The surface this binder covers is a stretch of β-sheet rich in methionine and valine, bordered by loops and a helix. It belongs to a DUF3617 domain-containing protein from Sphingomonadales, and the binder is a 68-residue miniprotein that lays two helices across it.

Target sequence: MMREMNMRKLVLITGLCGALAACNQPSVSLTNVSADEVEKQTKAAGLGSQIKAGEWETKVDLLDIEMPGINPAMKAEMLKRAKETKVHSYCISEEEAKRPGGIFTGNDTGECTYSKFEMSAGKVDITMVCPGQSGGKMTMHVAGTFSADTIAAVSEMKGEGQFPMQMKANVNSRRLGECKTGSPKK

Starting binder: NNNFFFNAFNALQNYAFQYQQNLKELDKAEDDDDDGDDDREELEKMLIDLMYDMFESFADIIFGFRPN

The predicted pose of the binder on its target:
Amino acid sequence: MMREMNMRKLVLITGLCGALAACNQPSVSLTNVSADEVEKQTKAAGLGSQIKAGEWETKVDLLDIEMPGINPAMKAEMLKRAKETKVHSYCISEEEAKRPGGIFTGNDTGECTYSKFEMSAGKVDITMVCPGQSGGKMTMHVAGTFSADTIAAVSEMKGEGQFPMQMKANVNSRRLGECKTGSPKK
Amino acid sequence: NNNFFFNAFNALQNYAFQYQQNLKELDKAEDDDDDGDDDREELEKMLIDLMYDMFESFADIIFGFRPN
Repeated sequence: MMREMNMRKLVLITGLCGALAACNQPSVSLTNVSADEVEKQTKAAGLGSQIKAGEWETKVDLLDIEMPGINPAMKAEMLKRAKETKVHSYCISEEEAKRPGGIFTGNDTGECTYSKFEMSAGKVDITMVCPGQSGGKMTMHVAGTFSADTIAAVSEMKGEGQFPMQMKANVNSRRLGECKTGSPKK
Repeated sequence: NNNFFFNAFNALQNYAFQYQQNLKELDKAEDDDDDGDDDREELEKMLIDLMYDMFESFADIIFGFRPN
């Protein structure tokens, strides 16, 4: 069955410096795109190699949680239990570091799409939407800044429809040095 | 597909489903003024445990955004 592909003709990439003399750093501003399209567009815009390869550490700290039926005492107890920072170390190869969208798209997003993907040198603002159970959806928002050896962002997970929920976390990553033998590459 | 991201996302959805089921039981306990206090406290503990499990899944999803 052939697909009607008219929707792709409506995807416009604006903000690149073609018409403006002395234009600034490269950027993308994409709406309702797949991870494959993000990779293509970020590569075409020259947004690769913004981070160094090496051993990295990511720390996640819960900032807030909202759930149906939650009361102040339940929320306080949850936040108390979540005081411990979640930490994970991993190796980013030279090949992986050349994929500018890869930090924020992962390997396999399944049926998820990016309702918003904005990236420039050292800045990111993305919203990923994933189908949920029974017609609901899950939305993950990540916004922040990064350098060759650091990432500082805030992430928000939101469930809508049948299973409403919201969580917000600080995300802080840093490069530790060269990859260690046996570090997970994933 | 058995990747880390896929598993963490599915776990988060399963915990959210369990939370909803226990919330329905909590609503029933609140309507029974005569003997619902012990059941309410136990249900609230279960909801807190599920919220923590959801946070762990959220963190796992965040960890899965690294390049492969």

Every structure and binding outcome here is a prediction from modeled complexes, with nothing measured. Each variant is made from the best design so far, called the template, and is compared with it. Edited residues always belong to the binder.

The first edit is Ile61 to Val, in the binder's second helix, where the isoleucine rests against the target's Met140 and Met157. Under this edit, predicted binding is far worse. The binder settles into a different position, with the valine only grazing target residues Ile103, Thr105, Gly106 and Met128, and the binder's Leu12 leaves the target's Met138 and Met157. Valine is just one carbon smaller, so the site seems to need isoleucine's full reach.

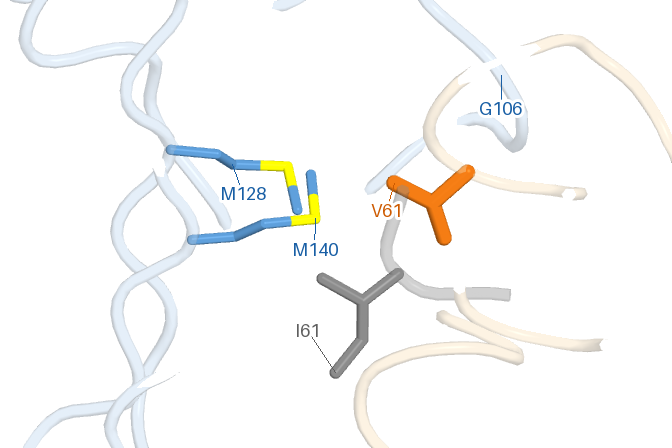
Ile61 to Val, with the old binder laid onto the new pose, the old side chain in gray, the new in orange, and target Gly106, Met128 and Met140 in blue. In every panel, a dashed line is a polar contact in that particular model; the text goes by what most predictions agree on, which may be fewer bonds.

Asp49 to His changes a second-helix residue that forms a salt bridge with the target's Arg81. When this edit is modeled, the complex is destabilized. The histidine finds no lasting partner, and the binder moves, rearranging the contacts of its first helix. A mostly neutral histidine cannot replace the negative charge, which probably helps hold the binder in register.

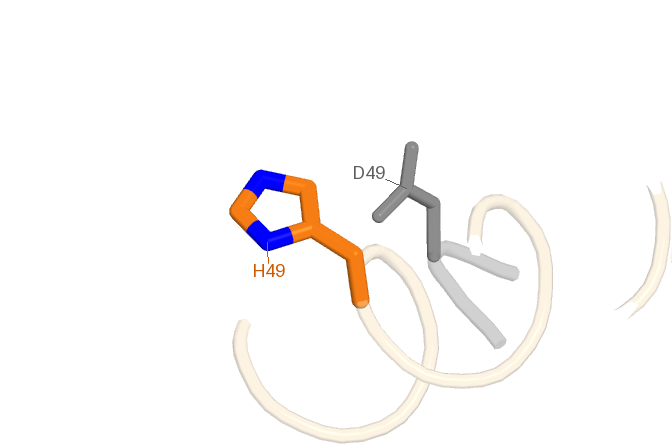
Asp49 to His, with the old binder laid onto the new pose and no target residue near enough to draw.

Near the end of the second helix, Arg66 to Leu replaces a side chain lying against the target's Tyr90 and Lys186. Applied to the template, the edit is predicted to favor binding. The leucine meets the target's Thr58 and Phe104, while the binder's Leu12 gains contact with target Met165. A nonpolar side chain likely suits this patch better than a positive charge beside a lysine. This variant becomes the template.

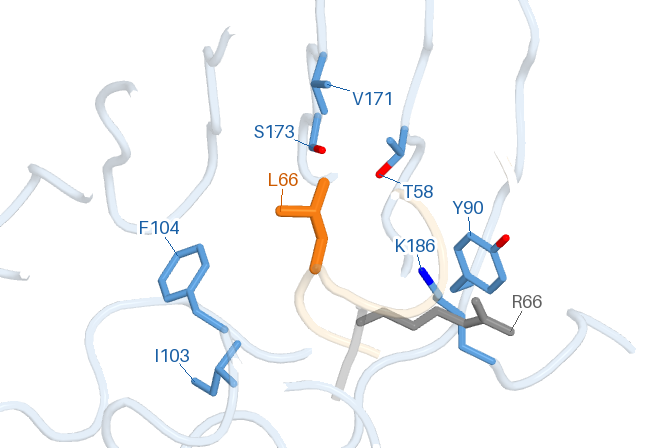
Arg66 to Leu, among target residues including Thr58, Tyr90, Ile103, Phe104 and Lys186.

Asn3 to Tyr sits at the start of the first helix, where the asparagine hydrogen-bonds to the backbone of the target's Asp108. The model suggests that the edit does not affect recognition of the target. The tyrosine makes no persistent contact, so the lost bond is probably worth little. The template keeps Asn3.

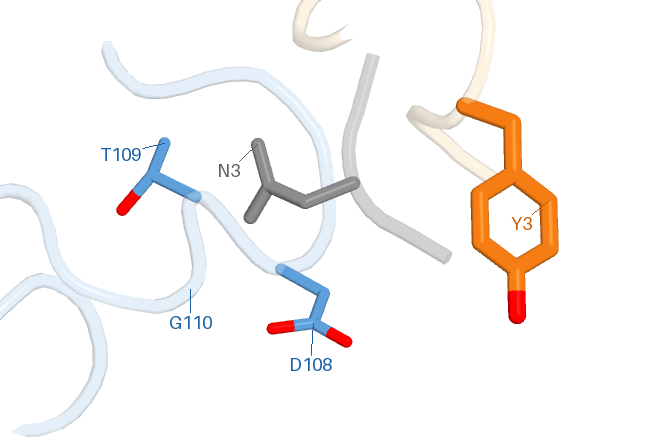
Asn3 to Tyr, beside target Asp108, Thr109 and Gly110.

Phe58 to Pro alters the second helix where an aromatic ring spans two target strands, covering Ser155 through Met157 and Met167 through Ala169. In the model, this variant seems to bind far less strongly than the template. Proline keeps none of those contacts, and the binder is displaced. The likely cost is twofold: the ring's space is left unfilled, and proline lacks the backbone hydrogen that a regular helix needs.

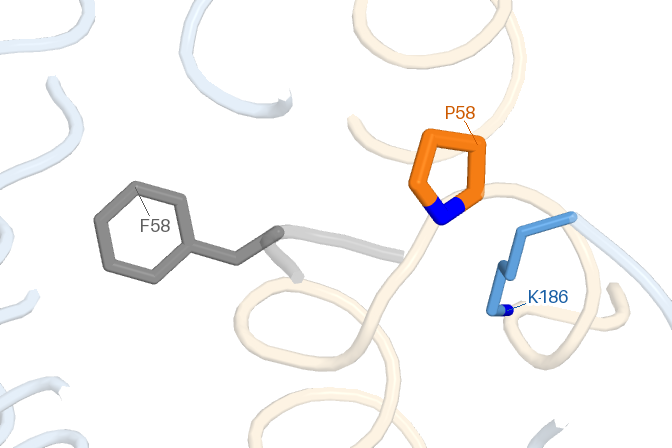
Phe58 to Pro, with the old binder laid onto the new pose and target Lys186 drawn.

Ile62 to Gln and Phe63 to Tyr come together in the second helix. The isoleucine touches the target's Val60, Ser155 and Val171, and the phenylalanine its Thr58, Val60 and Lys86 through His88. Placed in the template, the pair leaves predicted binding about where it was. Gln62 stays against both valines and hydrogen-bonds to the serine, while Tyr63 retains only the histidine. The polar gain may offset the lost packing, and neither edit is kept.

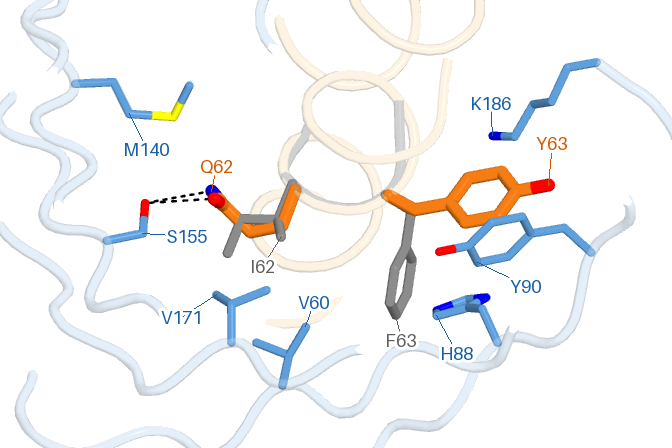
Ile62 to Gln and Phe63 to Tyr, with target residues including Val60, His88, Ser155 and Val171.

The next variant combines Phe17 to Arg, in the first helix, with Pro67 to Gln, at the tip of the second. The phenylalanine leans on the target's Phe163, and the proline on its Ile103 and Ile151. With these edits, computed binding is better. Arg17 still lies against target Phe163 and adds a hydrogen bond to target Gln133, while Gln67 hydrogen-bonds to the target's His88 and touches its Tyr90. Long polar side chains plausibly suit these edges because they can both pack and bond, though neither edit can be credited alone. Both enter the template.

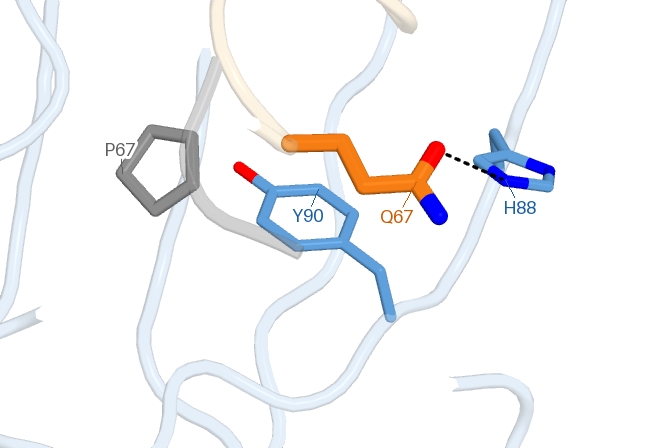
Pro67 to Gln, with the old binder laid onto the new pose, beside target His88 and Tyr90.

Phe5 to Gln is paired with Phe58 to Trp. Phe5, in the first helix, contacts the target's Thr109 and Met128, and Phe58 covers the strands around target Met157 and Met167. The modeled complex is destabilized by the pair. Tryptophan reaches the same residues as the old ring, but Gln5 only brushes the target loop from Gly106 to Asp108. Lost nonpolar packing at position 5 is a plausible cause, although the bulk of tryptophan could also contribute.

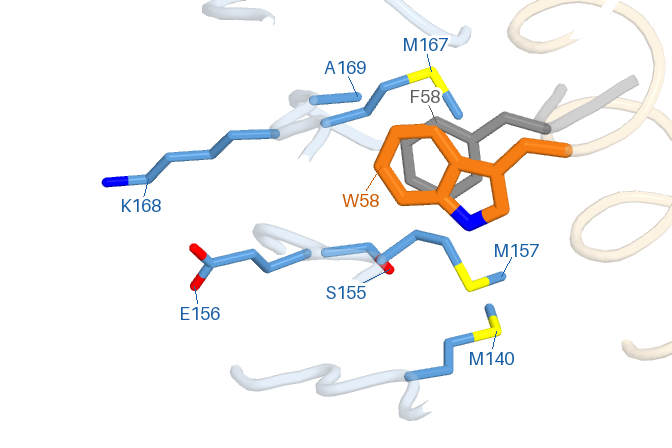
Phe58 to Trp, against target residues including Ser155, Met157, Met167 and Ala169.

Lys45 to Glu reverses the charge of a second-helix residue that has no regular partner on the target. In the template, this edit is predicted to be binding-neutral. The glutamate does form a salt bridge with the target's Arg81, but an exposed ion pair may barely repay the water it displaces. Lys45 stays.

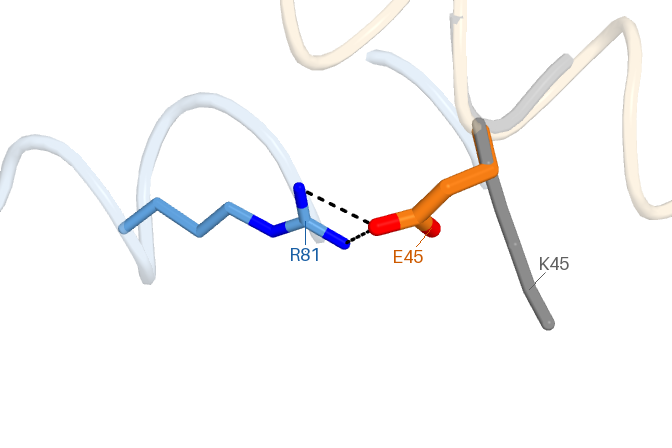
Lys45 to Glu, next to target Arg81.

Ile48 to Leu and Phe58 to Tyr both fall in the second helix. Ile48 touches Met74 and Glu77 on the target's helix, while Phe58 lies on the sheet. Modeling suggests that recognition of the target is essentially unchanged. Leu48 contacts the target's Glu77 and Met78, and Tyr58 preserves most of the ring's packing while hydrogen-bonding to target Ser155 and the backbone of target Met167. Those bonds may just cover the cost of burying a hydroxyl. Neither edit is carried forward.

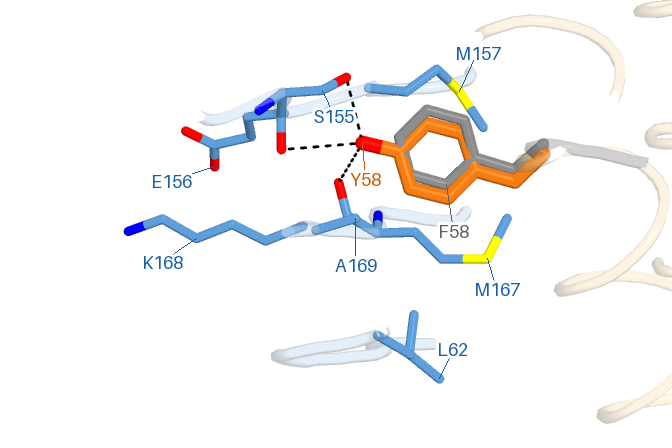
Phe58 to Tyr, with target residues including Leu62, Ser155, Met157 and Met167.

Phe9 to Leu shrinks a first-helix side chain that sits against the target's Cys130, Met138 and Met157. This variant is expected to bind about as strongly as the template, which stays as it is. Leucine holds on to target Cys130 and Met138, and the binder's Phe6 picks up target Cys112. An aromatic ring appears to be optional here.

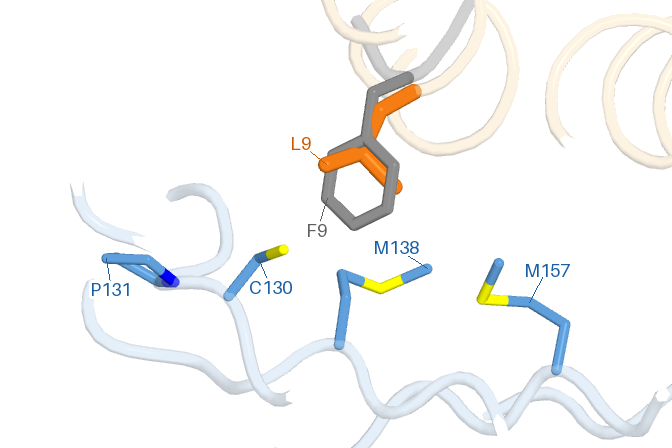
Phe9 to Leu, beside target Cys130, Pro131, Met138 and Met157.

Phe9 to Leu returns with Asn2 to Leu. Phe9 has the same cysteine and methionine neighbors as before, while Asn2, in the binder's opening loop, has no stable contact. Together the edits leave computed binding roughly in place. Leu2 reaches the target's Thr109, and Leu9 behaves as it does alone. The added contact is probably too peripheral to matter, and the pair is set aside.

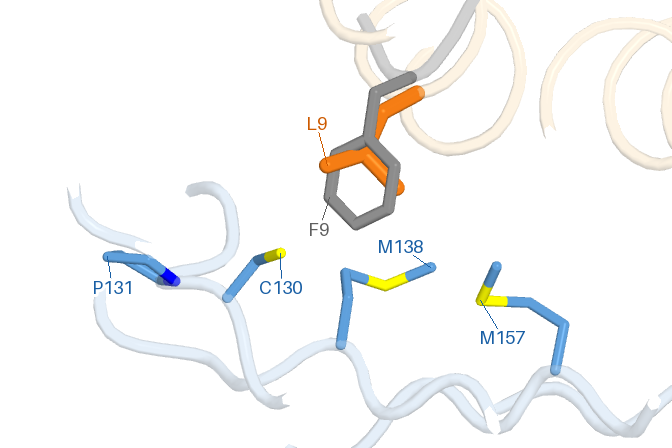
Phe9 to Leu in the paired variant, with target Cys130, Pro131, Met138 and Met157.

Phe9 to Met puts a flexible chain where the ring meets the target's Cys130, Met138 and Met157. Under this edit, predicted binding is largely unaffected. Met9 keeps the two methionines and gives up the cysteine. Since leucine gives up a different neighbor with the same result, the site seems to accept several hydrophobic shapes. Phe9 remains in the template.

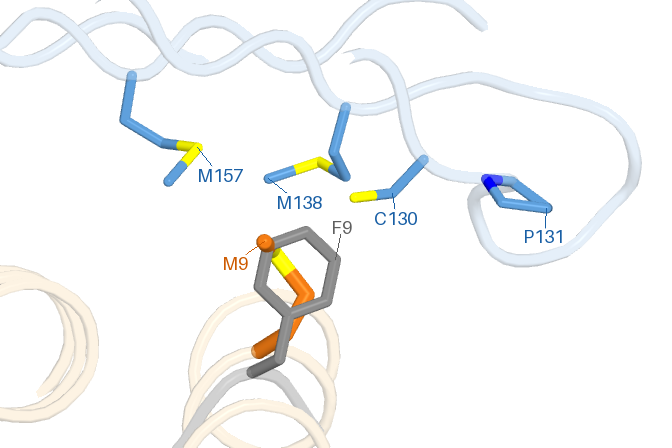
Phe9 to Met, near target Cys130, Pro131, Met138 and Met157.

Ile48 to Lys is combined with Phe58 to Tyr. The isoleucine rests on the target's Met74 and Glu77, and the phenylalanine on the strands carrying its Ser155 and Met167. When both edits are modeled, the complex is about as stable as before. Lys48 keeps both neighbors and forms a salt bridge with the glutamate, while Tyr58 again hydrogen-bonds to target Ser155 and the backbone of target Met167. In the first helix, however, the binder's Phe9 and Leu12 lose some packing as its Phe5 gains some, so the changes may roughly cancel. The template takes neither edit.

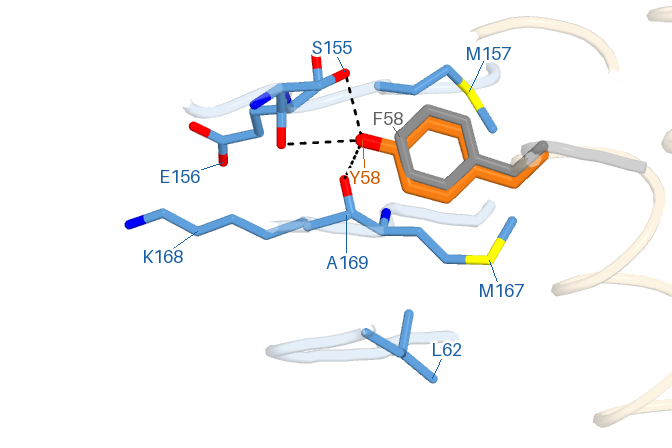
Phe58 to Tyr in the variant with Lys48, among target residues including Leu62, Ser155, Met157 and Met167.

Phe9 to Tyr and Phe55 to Trp enlarge a ring on each helix. Phe9 occupies the patch around target Met138, and Phe55 touches the target's Val60, Leu62, Ala82 and Lys86. Applied to the template, the pair is predicted to be roughly binding-neutral. Tyr9 hydrogen-bonds to the target backbone at Cys130 and Pro131, and Trp55 extends to target Asp61, Met78 and Ala169. However, the binder's Ala59 loses target Val60, so the larger rings may simply trade one contact for another. Neither is adopted.

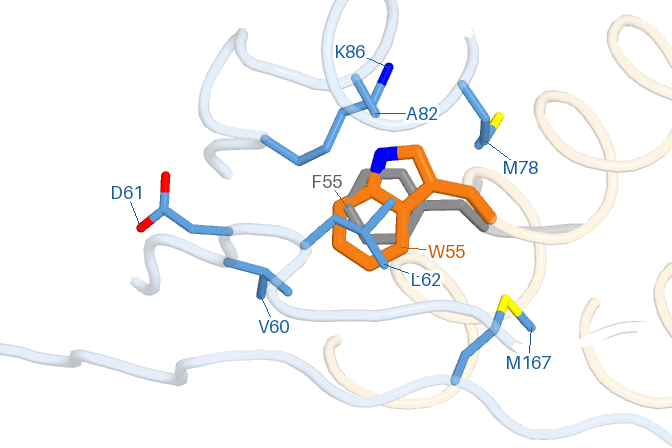
Phe55 to Trp, among target residues including Val60, Leu62, Met78, Ala82 and Lys86.

Met51 to Phe changes a second-helix residue nestled among the target's Ile65, Met67, Ile70 and Met78. The model suggests that this edit severely hinders recognition of the target. The ring keeps target Ile65 and Met78 but exchanges Met67 and Ile70 for Leu62 and Ala82, and the binder's Tyr19 no longer packs against target Pro68. A rigid ring probably cannot follow this pocket as methionine does, loosening the hold on the adjoining loop.

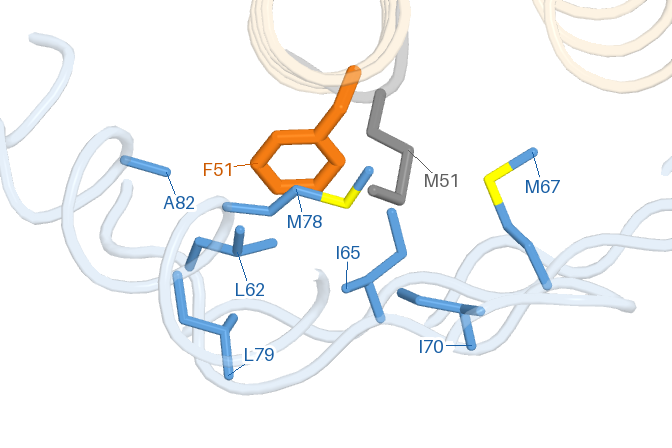
Met51 to Phe, with target residues including Leu62, Ile65, Met67, Ile70 and Met78.

Asn1 to Gln lengthens the binder's first residue, which has no consistent contact with the target. The variant is predicted to bind about as strongly as the template. Glutamine merely skims the target's Asp108, as might be expected of a loose chain end, and the template is unchanged.

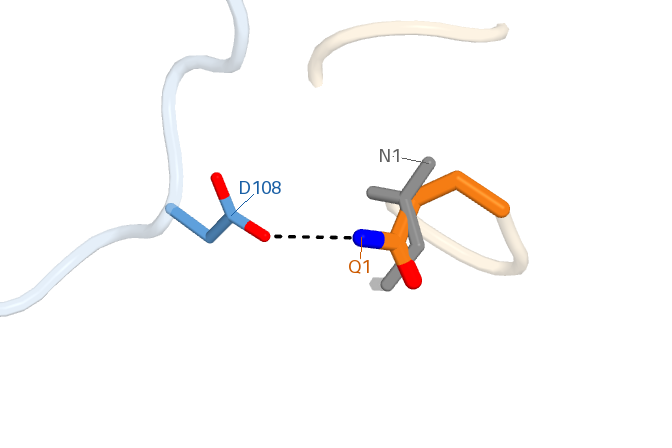
Asn1 to Gln, near target Asp108.

Glu56 to Gln and Leu66 to Phe both lie in the second helix. The glutamate forms a salt bridge with the target's Lys86, and the leucine now touches its Thr58 and Ile103. Placed in the template, these edits leave computed binding about where it was. Gln56 holds the lysine through a hydrogen bond, while Phe66 contacts the target's Ile103, Phe104, Val142, Ile151 and Val171. Broader packing might balance the lost charge pair, or each edit might matter little. Neither is kept.

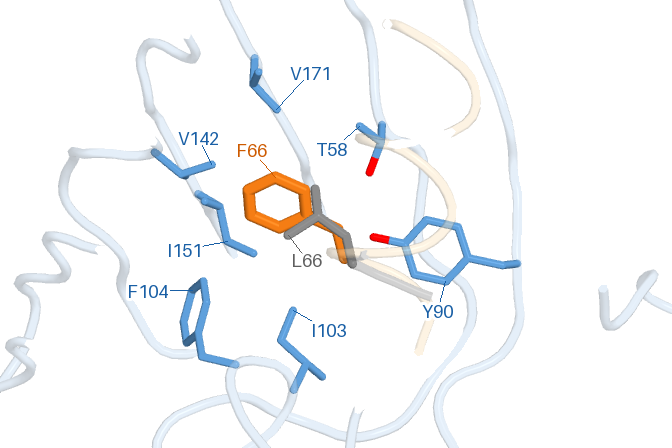
Leu66 to Phe, among target residues including Ile103, Phe104, Val142, Ile151 and Val171.

The best design overall carries Phe17 to Arg, Arg66 to Leu and Pro67 to Gln. It is predicted to bind better than the starting binder, with a confidently modeled interface.

Final binder: NNNFFFNAFNALQNYARQYQQNLKELDKAEDDDDDGDDDREELEKMLIDLMYDMFESFADIIFGFLQN

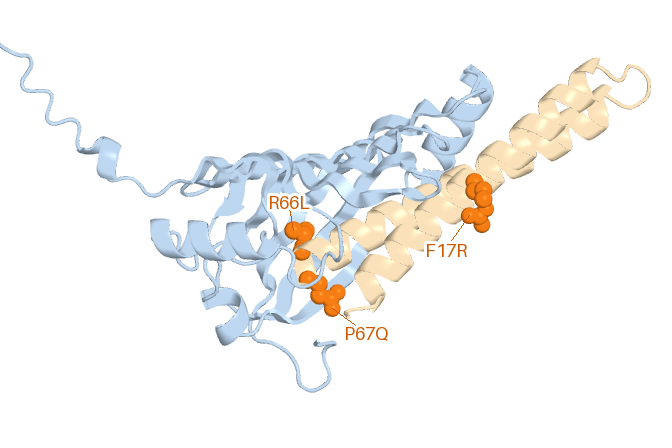
The whole final complex, with the target in pale blue, the binder in pale orange, and the side chains that differ from the start as orange spheres.

The predictions favor a binder whose second helix supplies a closely fitted hydrophobic core: flexible Met51 beside the target's Met67 and Ile70, a phenylalanine-sized ring at position 58 over the sheet, and Ile61 against the target's Met140 and Met157. The binder's Phe55, Ile62 and Phe63 extend that surface, and its position 9 accepts phenylalanine, leucine or methionine. Around the core, they favor an acid at binder position 49 facing target Arg81, a nonpolar residue at 66, and the long polar pair of Arg17 and Gln67.

They argue against shortening the binder's Ile61, putting a rigid ring at 51, placing proline at 58, or replacing the acid at 49 with histidine, and also against combining glutamine at 5 with tryptophan at 58. Edits to the first three residues bring no predicted gain, and an extra hydrogen bond or salt bridge often brings none either. The modeled gains come from leaving the core intact and matching the chemistry at its edges.